# Review of a minibinder against a Microbacteriaceae mRNA interferase

The starting design was a 94-residue minibinder that laid two helices across the strands and neighbouring loops of its target, an mRNA interferase from Microbacteriaceae. Every structure and effect reported here was computed by prediction, not measured.

Target sequence: MHRGRIVLVEFDPARGAEQRTTRPAVVVSNHGANAAAECSAYGVITVVPLTGNVRQVRPYQVCVPAERSGRGRDSKAQAEQVRSISVARVVRGLGWLDAELSAALDEALQVHLPL

Starting binder sequence: QNENRLQLLIKAGDVEAYLKGGVVFLIDKSKGERVSFENKDMIRIFQELAAGGLTPDQVDDNFDTLVDIARADNLPPQVVEIIKHLQEEVAKLQ

Here is the predicted structure of the unmutated complex.
């Protein structure tokens, strides 16, 4: 599990919602945290969800073109929805962000979370 | 998955998806095409679609995920074609 990996994740339902959703997300946690999480059945990683709805890309979001992600369609990384998940929620790998898109996501995270 | 009977997952227009014994069956009646495959990750996504309660954007995201998995697992191109046709037919119902 590496930062910039696009993974399929089973998210818990939002409060009041009736079902879990399985959605793609980008791993944004650091290497040491990811490595430690992979060595534990209960390890935690941090991800940013992706959506195919690219109609409006806010400053805290990143457009991820299909040809640069290994995905079949354009998507949008929603840094405002950054969250921790159990590594057990990772279903499989789907692709990767390149270094340029990863840097753009770092900037989007800083817009949302002024560090 | 607990019963070995044919379960309808989703049907829209001339495109249908069924599950039996861990095998997904896709049927596109408009083209006379049929495919079957085993893929637990795709079954999960189809079951989320079958359960309902998703917004149109979430439905599209689930279909995109099905295509991503089919390509990552090197399923025949016909599988992707039928999934995309099913997505188009589902969009007409919304």
């Amino acid at each position: 599990m590496h930062r910039g990996r696009i993974v399929l994740v089973e998210f818990d339902p939002a409060r009041g919602a009736e079902q879990r959703t399985t959605r793609p997300a980008v791993v944004v946690s650091n290497h040491g945290a990811n490595a430690a999480a992979e060595c534990s059945a209960y390890g935690v990683i941090t991800v940013v969800p992706l959506t195919g709805n690219v109609r409006q890309v806010r400053p805290y979001q990143v457009c991820v073109p299909a040809e640069r992600s290994g995905r079949g369609r354009d998507s949008k990384a929603q840094a405002e929805q950054v969250r921790s998940i159990s590594v057990a929620r990772v279903v499989r790998g789907l692709g990767w962000l390149d270094a340029e898109l990863s840097a753009a996501l770092d900037e989007a995270l800083q817009v949302h979370l002024p560090l | 998955q607990n019963e070995n009977r044919l379960q309808l997952l989703i049907k829209a227009g001339d495109v249908e998806a069924y599950l039996k014994g861990g095998v997904v069956f896709l049927i596109d009646k408009s083209k006379g095409e049929r495919v079957s495959f085993e893929n637990k990750d795709m079954i999960r996504i189809f079951q989320e679609l079958a359960a309902g309660g998703l917004t149109p954007d979430q439905v599209d995201d689930n279909f995109d995920t099905l295509v991503d998995i089919a390509r990552a697992d090197n399923l025949p191109p016909q599988v992707v074609e039928i999934i995309k046709h099913l997505q188009e037919e589902v969009a007409k119902l919304q």

On the binder's first helix, Asp41 formed a salt bridge with target Arg92, and Arg44 formed one with target Glu10. Binder Ile45 rested on target Thr22, to which binder Glu48 was hydrogen-bonded.

The second helix presented a row of aspartates. Binder Asp57 and Asp61 met the target stretch from Thr51 to Arg55, while binder Asp64, Asp68 and Asp73 paired with target Arg73, Arg71 and Arg92, respectively. Among them, binder Thr65 lay against target Leu8, and binder Ile69 against target Arg92.

Each mutant was made from and compared with the template, meaning the best design up to that point.

## Methionine in place of Asp73

Binder Asp73, on the second helix, formed a salt bridge with target Arg92. With methionine there, the modelled interaction became far weaker. The mutant could not be placed reliably on the target, so no new contacts could be read. Methionine is uncharged, and the lost pairing with the arginine was the likely cause.

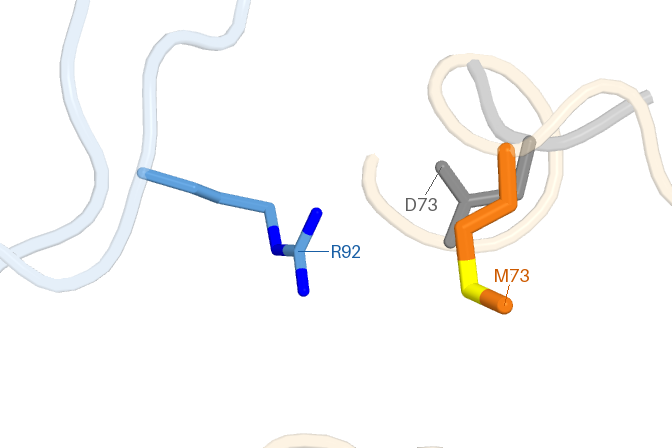
Methionine in place of binder Asp73 beside target Arg92, with the old side chain gray, the new one orange and the target residue blue. Throughout, dashed lines are the polar contacts of just the one model drawn; the text goes by what most predictions agree on, which may be fewer bonds.

## Glutamate in place of Ala51

On the first helix, binder Ala51 only grazed target Gln19. Glutamate in its place left the modelled interaction about as strong as before. The longer side chain lay against Gln19 and hydrogen-bonded to it, and binder Leu54 also settled against that glutamine. A hydrogen bond to a loop may do little more than replace bonds to water, which could explain the lack of gain. The template stayed as it was.

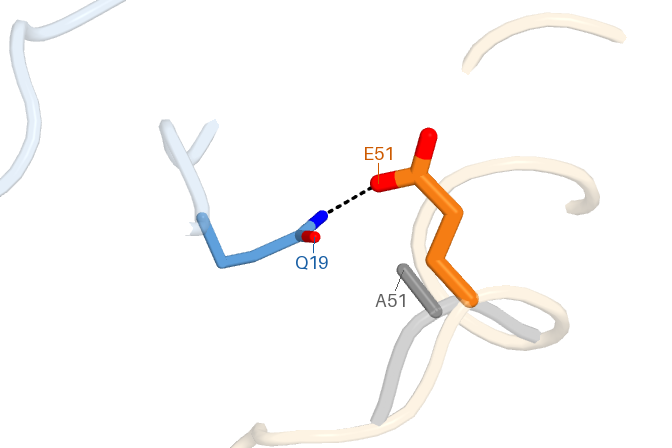
Glutamate in place of binder Ala51, with target Gln19.

## Glutamate in place of Leu6

Leu6 lay in a binder loop and had no lasting contact with the target. Changing it to glutamate made no real difference to the modelled interaction. The glutamate found no partner either, and its charge was presumably too far from the target's arginines to matter.

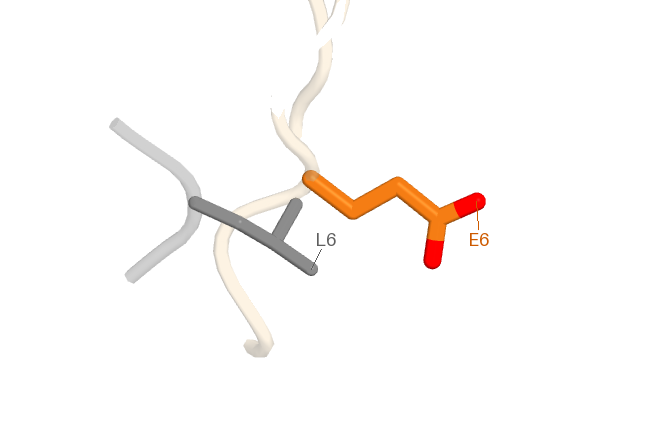
Glutamate in place of binder Leu6, with no target residue near enough to be drawn.

## Serine in place of Asp73

This mutation put a small polar side chain where binder Asp73 had paired with target Arg92. The modelled interaction weakened sharply, and no dependable binding arrangement emerged. Serine and methionine differ in size and polarity, but both lack a negative charge, which pointed to the carboxylate as the feature this position needed.

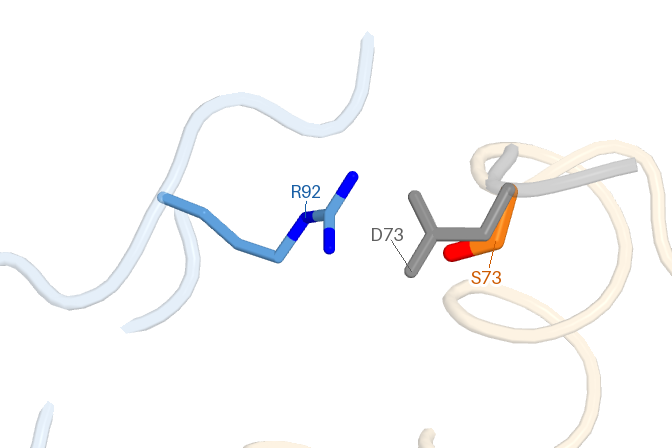
Serine in place of binder Asp73, with target Arg92.

## Glutamine in place of Asp41

Binder Asp41 reached from the first helix to lie against target Arg92 and form a salt bridge with it. Glutamine here gave a weaker modelled interaction. It rested on target Val91 instead, and the salt bridge was gone. Elsewhere, binder Glu48 lost its hydrogen bonds to target Thr22, binder Thr65 left target Leu8, and binder Arg44 came close to the like charge of target Arg20. The longer, neutral side chain seemed to have disturbed the seating of both helices.

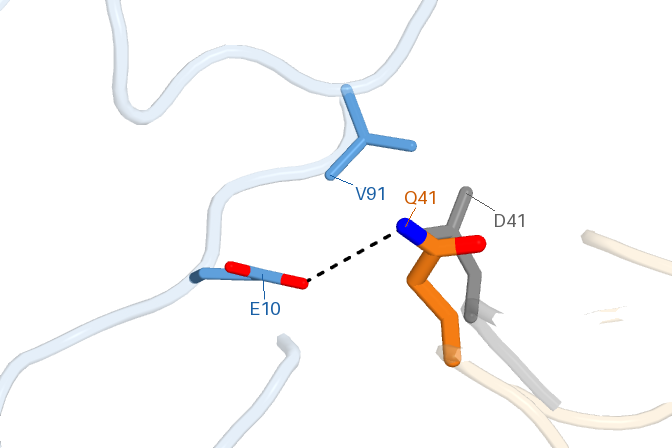
Glutamine in place of binder Asp41, with the old binder laid onto the new pose and target Glu10 and Val91 drawn.

## Glutamine in place of Leu54

Binder Leu54, in the loop between the two interface helices, brushed target Gln19 and Thr21. The modelled interaction was essentially unchanged by glutamine at this position. The new residue made no steady contact with the target, suggesting that the leucine's light touch had contributed little.

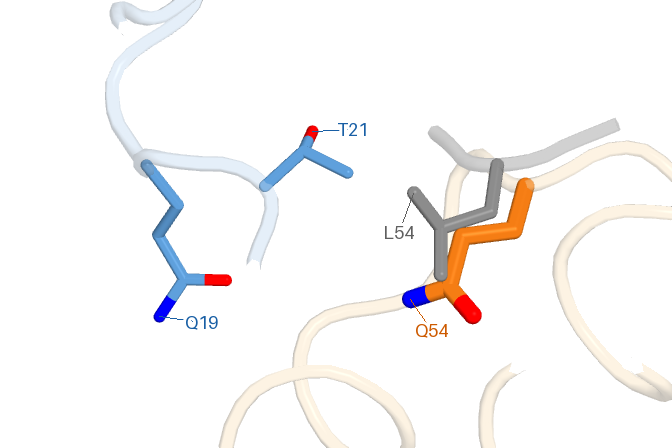
Glutamine in place of binder Leu54, with target Gln19 and Thr21.

## Histidine in place of Leu54

Histidine replaced the same binder leucine, with its marginal contacts to target Gln19 and Thr21. Again the modelled interaction held level. The ring did not engage the target in any lasting way, so the position appeared to be a tolerant one at the rim of the interface. The starting design remained the template.

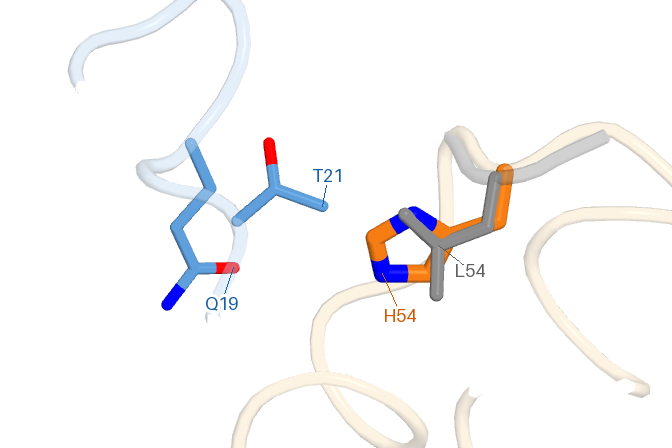
Histidine in place of binder Leu54, with target Gln19 and Thr21.

## Valine in place of Thr65

Binder Thr65 sat in the middle of the second helix, against target Leu8. With valine in its place, the modelled interaction grew far stronger. Valine kept the contact with Leu8 and also met target Pro24.

Threonine and valine have nearly the same shape, but valine carries a methyl group where threonine has a hydroxyl. Leucine and proline side chains offer a hydroxyl no hydrogen-bonding partner, so the mutation probably removed the cost of burying a polar group while improving hydrophobic contact. This mutant became the template.

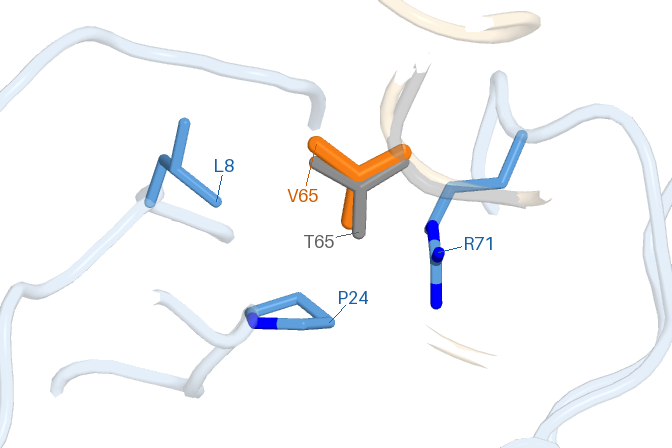
Valine in place of binder Thr65, with target Leu8, Pro24 and Arg71.

## Lysine in place of Arg44

Arg44, on the binder's first helix, formed a salt bridge with target Glu10 and leaned on target Thr22. Lysine weakened the modelled interaction. It lay against Glu10 and preserved the salt bridge, but no longer touched Thr22. Positive charge alone was apparently not enough, and arginine's longer reach and broad, flat end may have fitted this surface better.

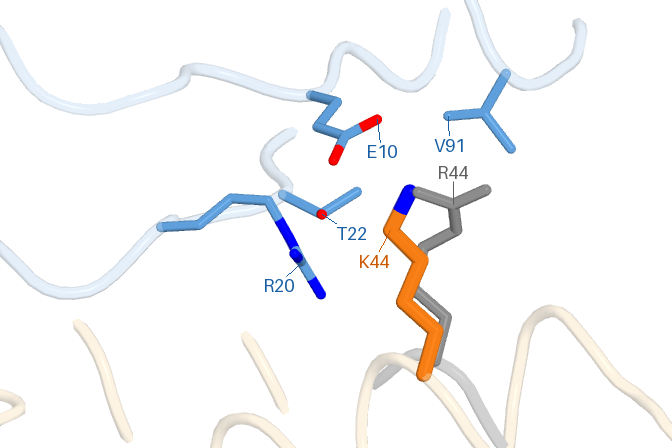
Lysine in place of binder Arg44, with target Glu10, Arg20, Thr22 and Val91.

## Glutamate in place of Asp41

This mutation added a methylene group to binder Asp41, which lay against target Arg92 and paired with its charge. The result was a much weaker modelled interaction. Glutamate still formed the salt bridge, but rested on target Val91. Binder Arg44 and Glu48 both lost their packing against target Thr22, and binder Asp68 lost a hydrogen bond to the backbone of target Gly72.

Glutamine and glutamate had both shifted onto Val91 and both cost contacts elsewhere. The likely common fault was their extra length, which keeping the charge did not offset.

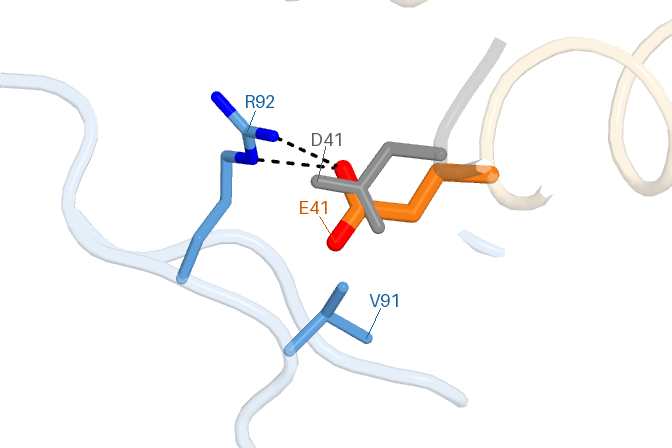
Glutamate in place of binder Asp41, with target Val91 and Arg92.

## Glutamate in place of Asp64

On the second helix, binder Asp64 lay along target Arg73 and formed a salt bridge with it. Lengthening it to glutamate made the modelled interaction weaker. The new side chain still touched the arginine, but the salt bridge had disappeared, probably because the carboxylate now sat beyond the best position for pairing.

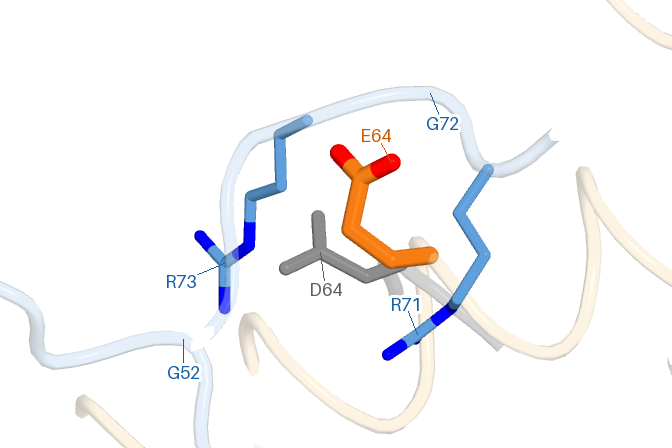
Glutamate in place of binder Asp64, with target Gly52, Arg71, Gly72 and Arg73.

## Leucine in place of Asp64 and serine in place of Gln87

This mutant combined leucine at binder Asp64, the salt-bridge partner of target Arg73, with serine at binder Gln87, which skimmed the same arginine from the third helix. Together they weakened the modelled interaction.

The serine remained a marginal contact, while the leucine turned to target Pro24, Thr51, Gly52 and Ser75. Binder Asp60, Val65 and Val67 gained contacts along the second helix, but Asp41, Arg44 and Glu48 lost some along the first. Neither mutation was tested alone, although the loss of the salt bridge, shared with the glutamate mutant at position 64, was a plausible cause.

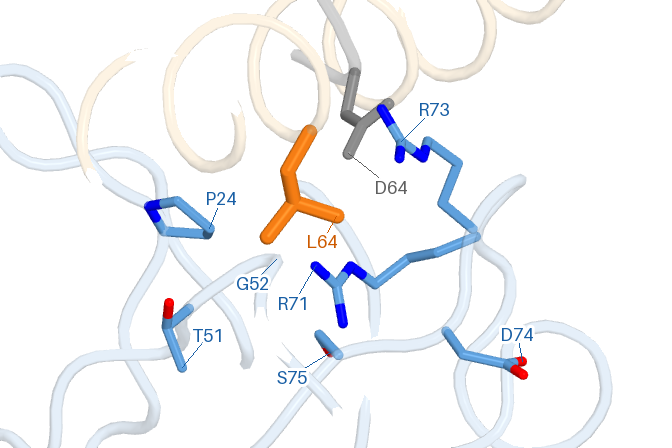
Leucine in place of binder Asp64, among target residues including Pro24, Thr51, Gly52, Arg73 and Ser75.

## Glutamate in place of Gln7

Gln7, on the binder's first strand, had no consistent contact with the target. When it became glutamate, the modelled interaction stayed much the same. The new residue also stood clear of the target. As at binder position 6, negative charge added away from the interface seemed to bring nothing.

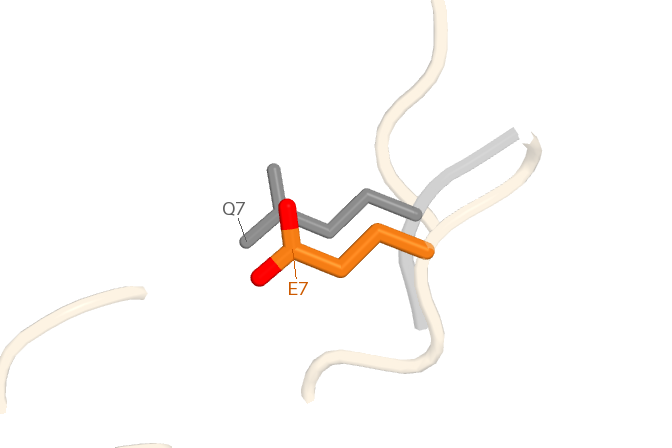
Glutamate in place of binder Gln7, with no target residue close enough to appear.

## Leucine in place of Asp68

In the template, binder Asp68 on the second helix lay against target Arg71, formed a salt bridge with it and hydrogen-bonded to the backbone of target Gly72. Leucine left the modelled interaction far weaker, with no trustworthy placement of the binder. Although similar in shape to aspartate, leucine can make neither polar bond, which probably deprived the helix of an anchor on this target loop.

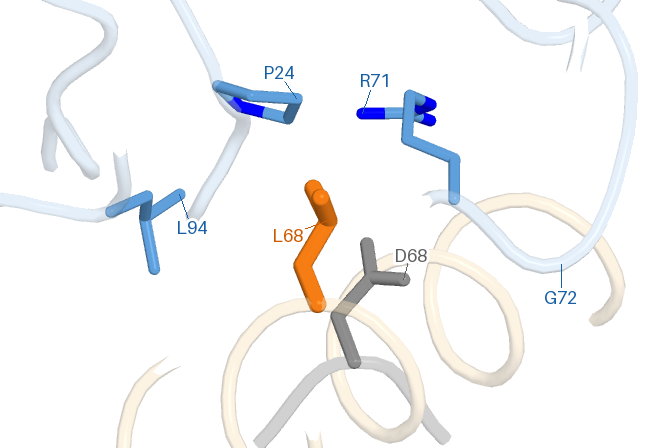
Leucine in place of binder Asp68, with target Pro24, Arg71, Gly72 and Leu94.

## Serine in place of Asp61

Binder Asp61, on the second helix, hydrogen-bonded to target Thr51 and the backbone of target Gly52. The modelled interaction lost strength with serine there. Serine made neither bond and only brushed target Arg23 and Pro24, while binder Asp57 no longer rested on target Asn53. The hydroxyl probably lacked the reach and charge to stand in for the carboxylate. The template still differed from the start only by Val65.

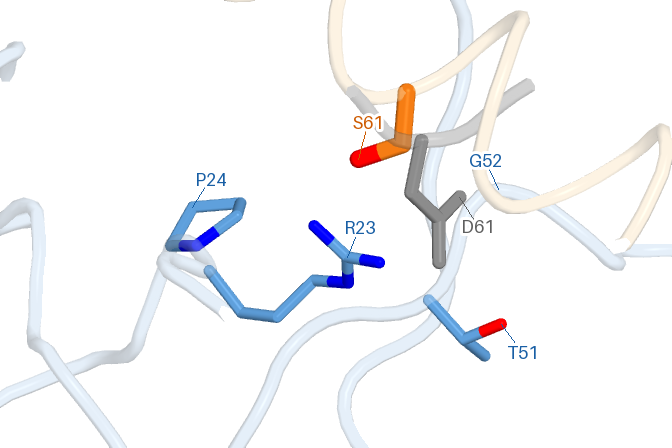
Serine in place of binder Asp61, with target Arg23, Pro24, Thr51 and Gly52.

## Alanine in place of Val15 and glutamate in place of Ala51

Alanine replaced Val15, which sat on the binder's second strand without a steady target contact, and glutamate replaced binder Ala51, which lightly touched target Gln19. The pair strengthened the modelled interaction. Glu51 lay against Gln19, whereas Ala15 stayed out of contact.

The contacts did not settle the reason. Glu51 alone had made no difference in the starting design, and Ala15 was never tested by itself, so neither could be given the credit. Both were carried into the new template.

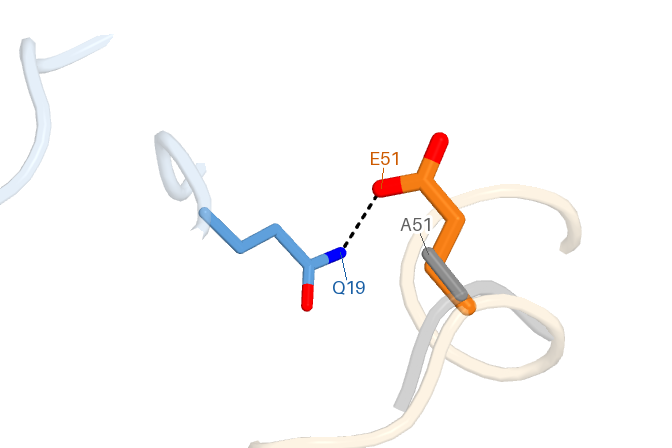
Glutamate in place of binder Ala51 in the double mutant, with target Gln19.

## Isoleucine in place of Ala72

Binder Ala72, late in the second helix, scarcely reached target Arg92. The modelled interaction became stronger with isoleucine in its place. The larger side chain rested on target Leu94, probably extending the hydrophobic contact around binder Val65 onto a surface that alanine was too small to cover. Ile72 joined the template.

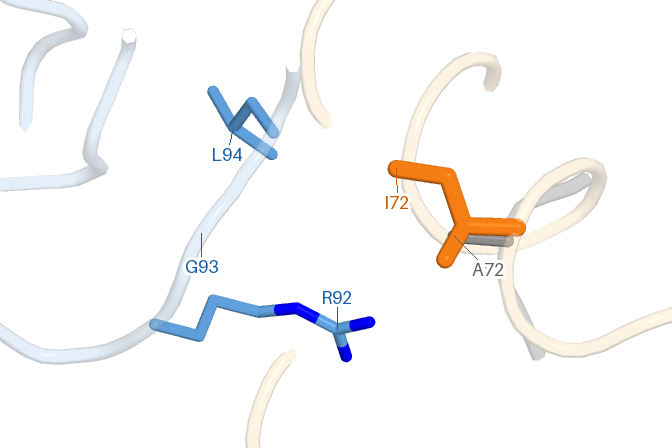
Isoleucine in place of binder Ala72, with target Arg92, Gly93 and Leu94.

## Serine in place of Gly53 and tyrosine in place of Ile69

Serine replaced Gly53, a binder loop residue in faint contact with target Gln19, and tyrosine replaced binder Ile69, which lay on target Arg92. This mutant's modelled interaction was far weaker.

The serine made no stable contact, and the tyrosine lay on target Leu8 instead of Arg92. Binder Asp57, Asp61 and Val65 gained contacts, but binder Asp41 lost both its packing and its salt bridge with Arg92, and binder Ile45 left target Thr22. The bulky ring may have pushed the first helix out of position, though an effect of losing the flexible glycine could not be excluded. Neither mutation was kept.

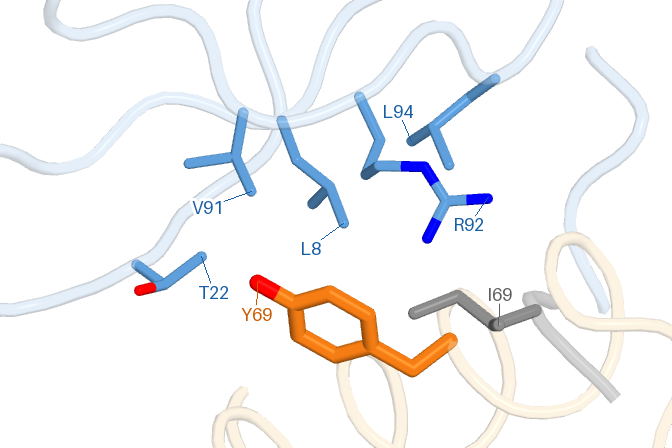
Tyrosine in place of binder Ile69, with target Leu8, Thr22, Val91, Arg92 and Leu94.

## The design with Ala15, Glu51, Val65 and Ile72

The best design carried alanine in place of Val15, glutamate in place of Ala51, valine in place of Thr65 and isoleucine in place of Ala72. Its modelled interaction was far stronger than that of the starting design, and its interface was predicted with confidence.

Final binder sequence: QNENRLQLLIKAGDAEAYLKGGVVFLIDKSKGERVSFENKDMIRIFQELAEGGLTPDQVDDNFDVLVDIARIDNLPPQVVEIIKHLQEEVAKLQ

It retained the salt bridges to target Glu10, Arg71, Arg73 and Arg92. Binder Val65 covered target Leu8 and Pro24, binder Ile72 covered target Leu94, and binder Glu51 hydrogen-bonded to target Gln19.

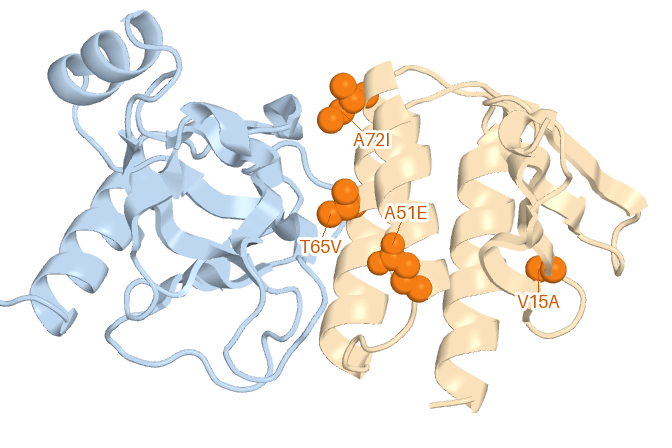
The whole final complex, with the target pale blue, the binder pale orange and the side chains that differ from the start as orange spheres.

## What the predictions favored against this target

The predictions favored a compact hydrophobic patch surrounded by precisely placed charges. Binder positions 41 and 73 did best with aspartate facing target Arg92, as did positions 68 and 64 facing target Arg71 and Arg73, and position 61 facing target Thr51 and Gly52. Opposite target Glu10, arginine was preferred to lysine at binder position 44. Binder Ile45, Glu48 and Asp57 also sat in the interface but were never varied.

The gains traceable to single mutations came from branched aliphatic side chains: valine at binder position 65 against target Leu8 and Pro24, and isoleucine at position 72 against target Leu94. Binder positions 6, 7 and 54 tolerated the changes tried, and the benefit of Ala15 and Glu51 was seen only as a pair.

The predictions argued against neutralizing the tested interface aspartates, above all at binder positions 68 and 73, and against lengthening those at 41 and 64, even to glutamate. Less certainly, they also disfavored a large aromatic residue at binder position 69. Added hydrophobic contact was favored where it left the surrounding salt bridges to target Arg71, Arg73 and Arg92 intact.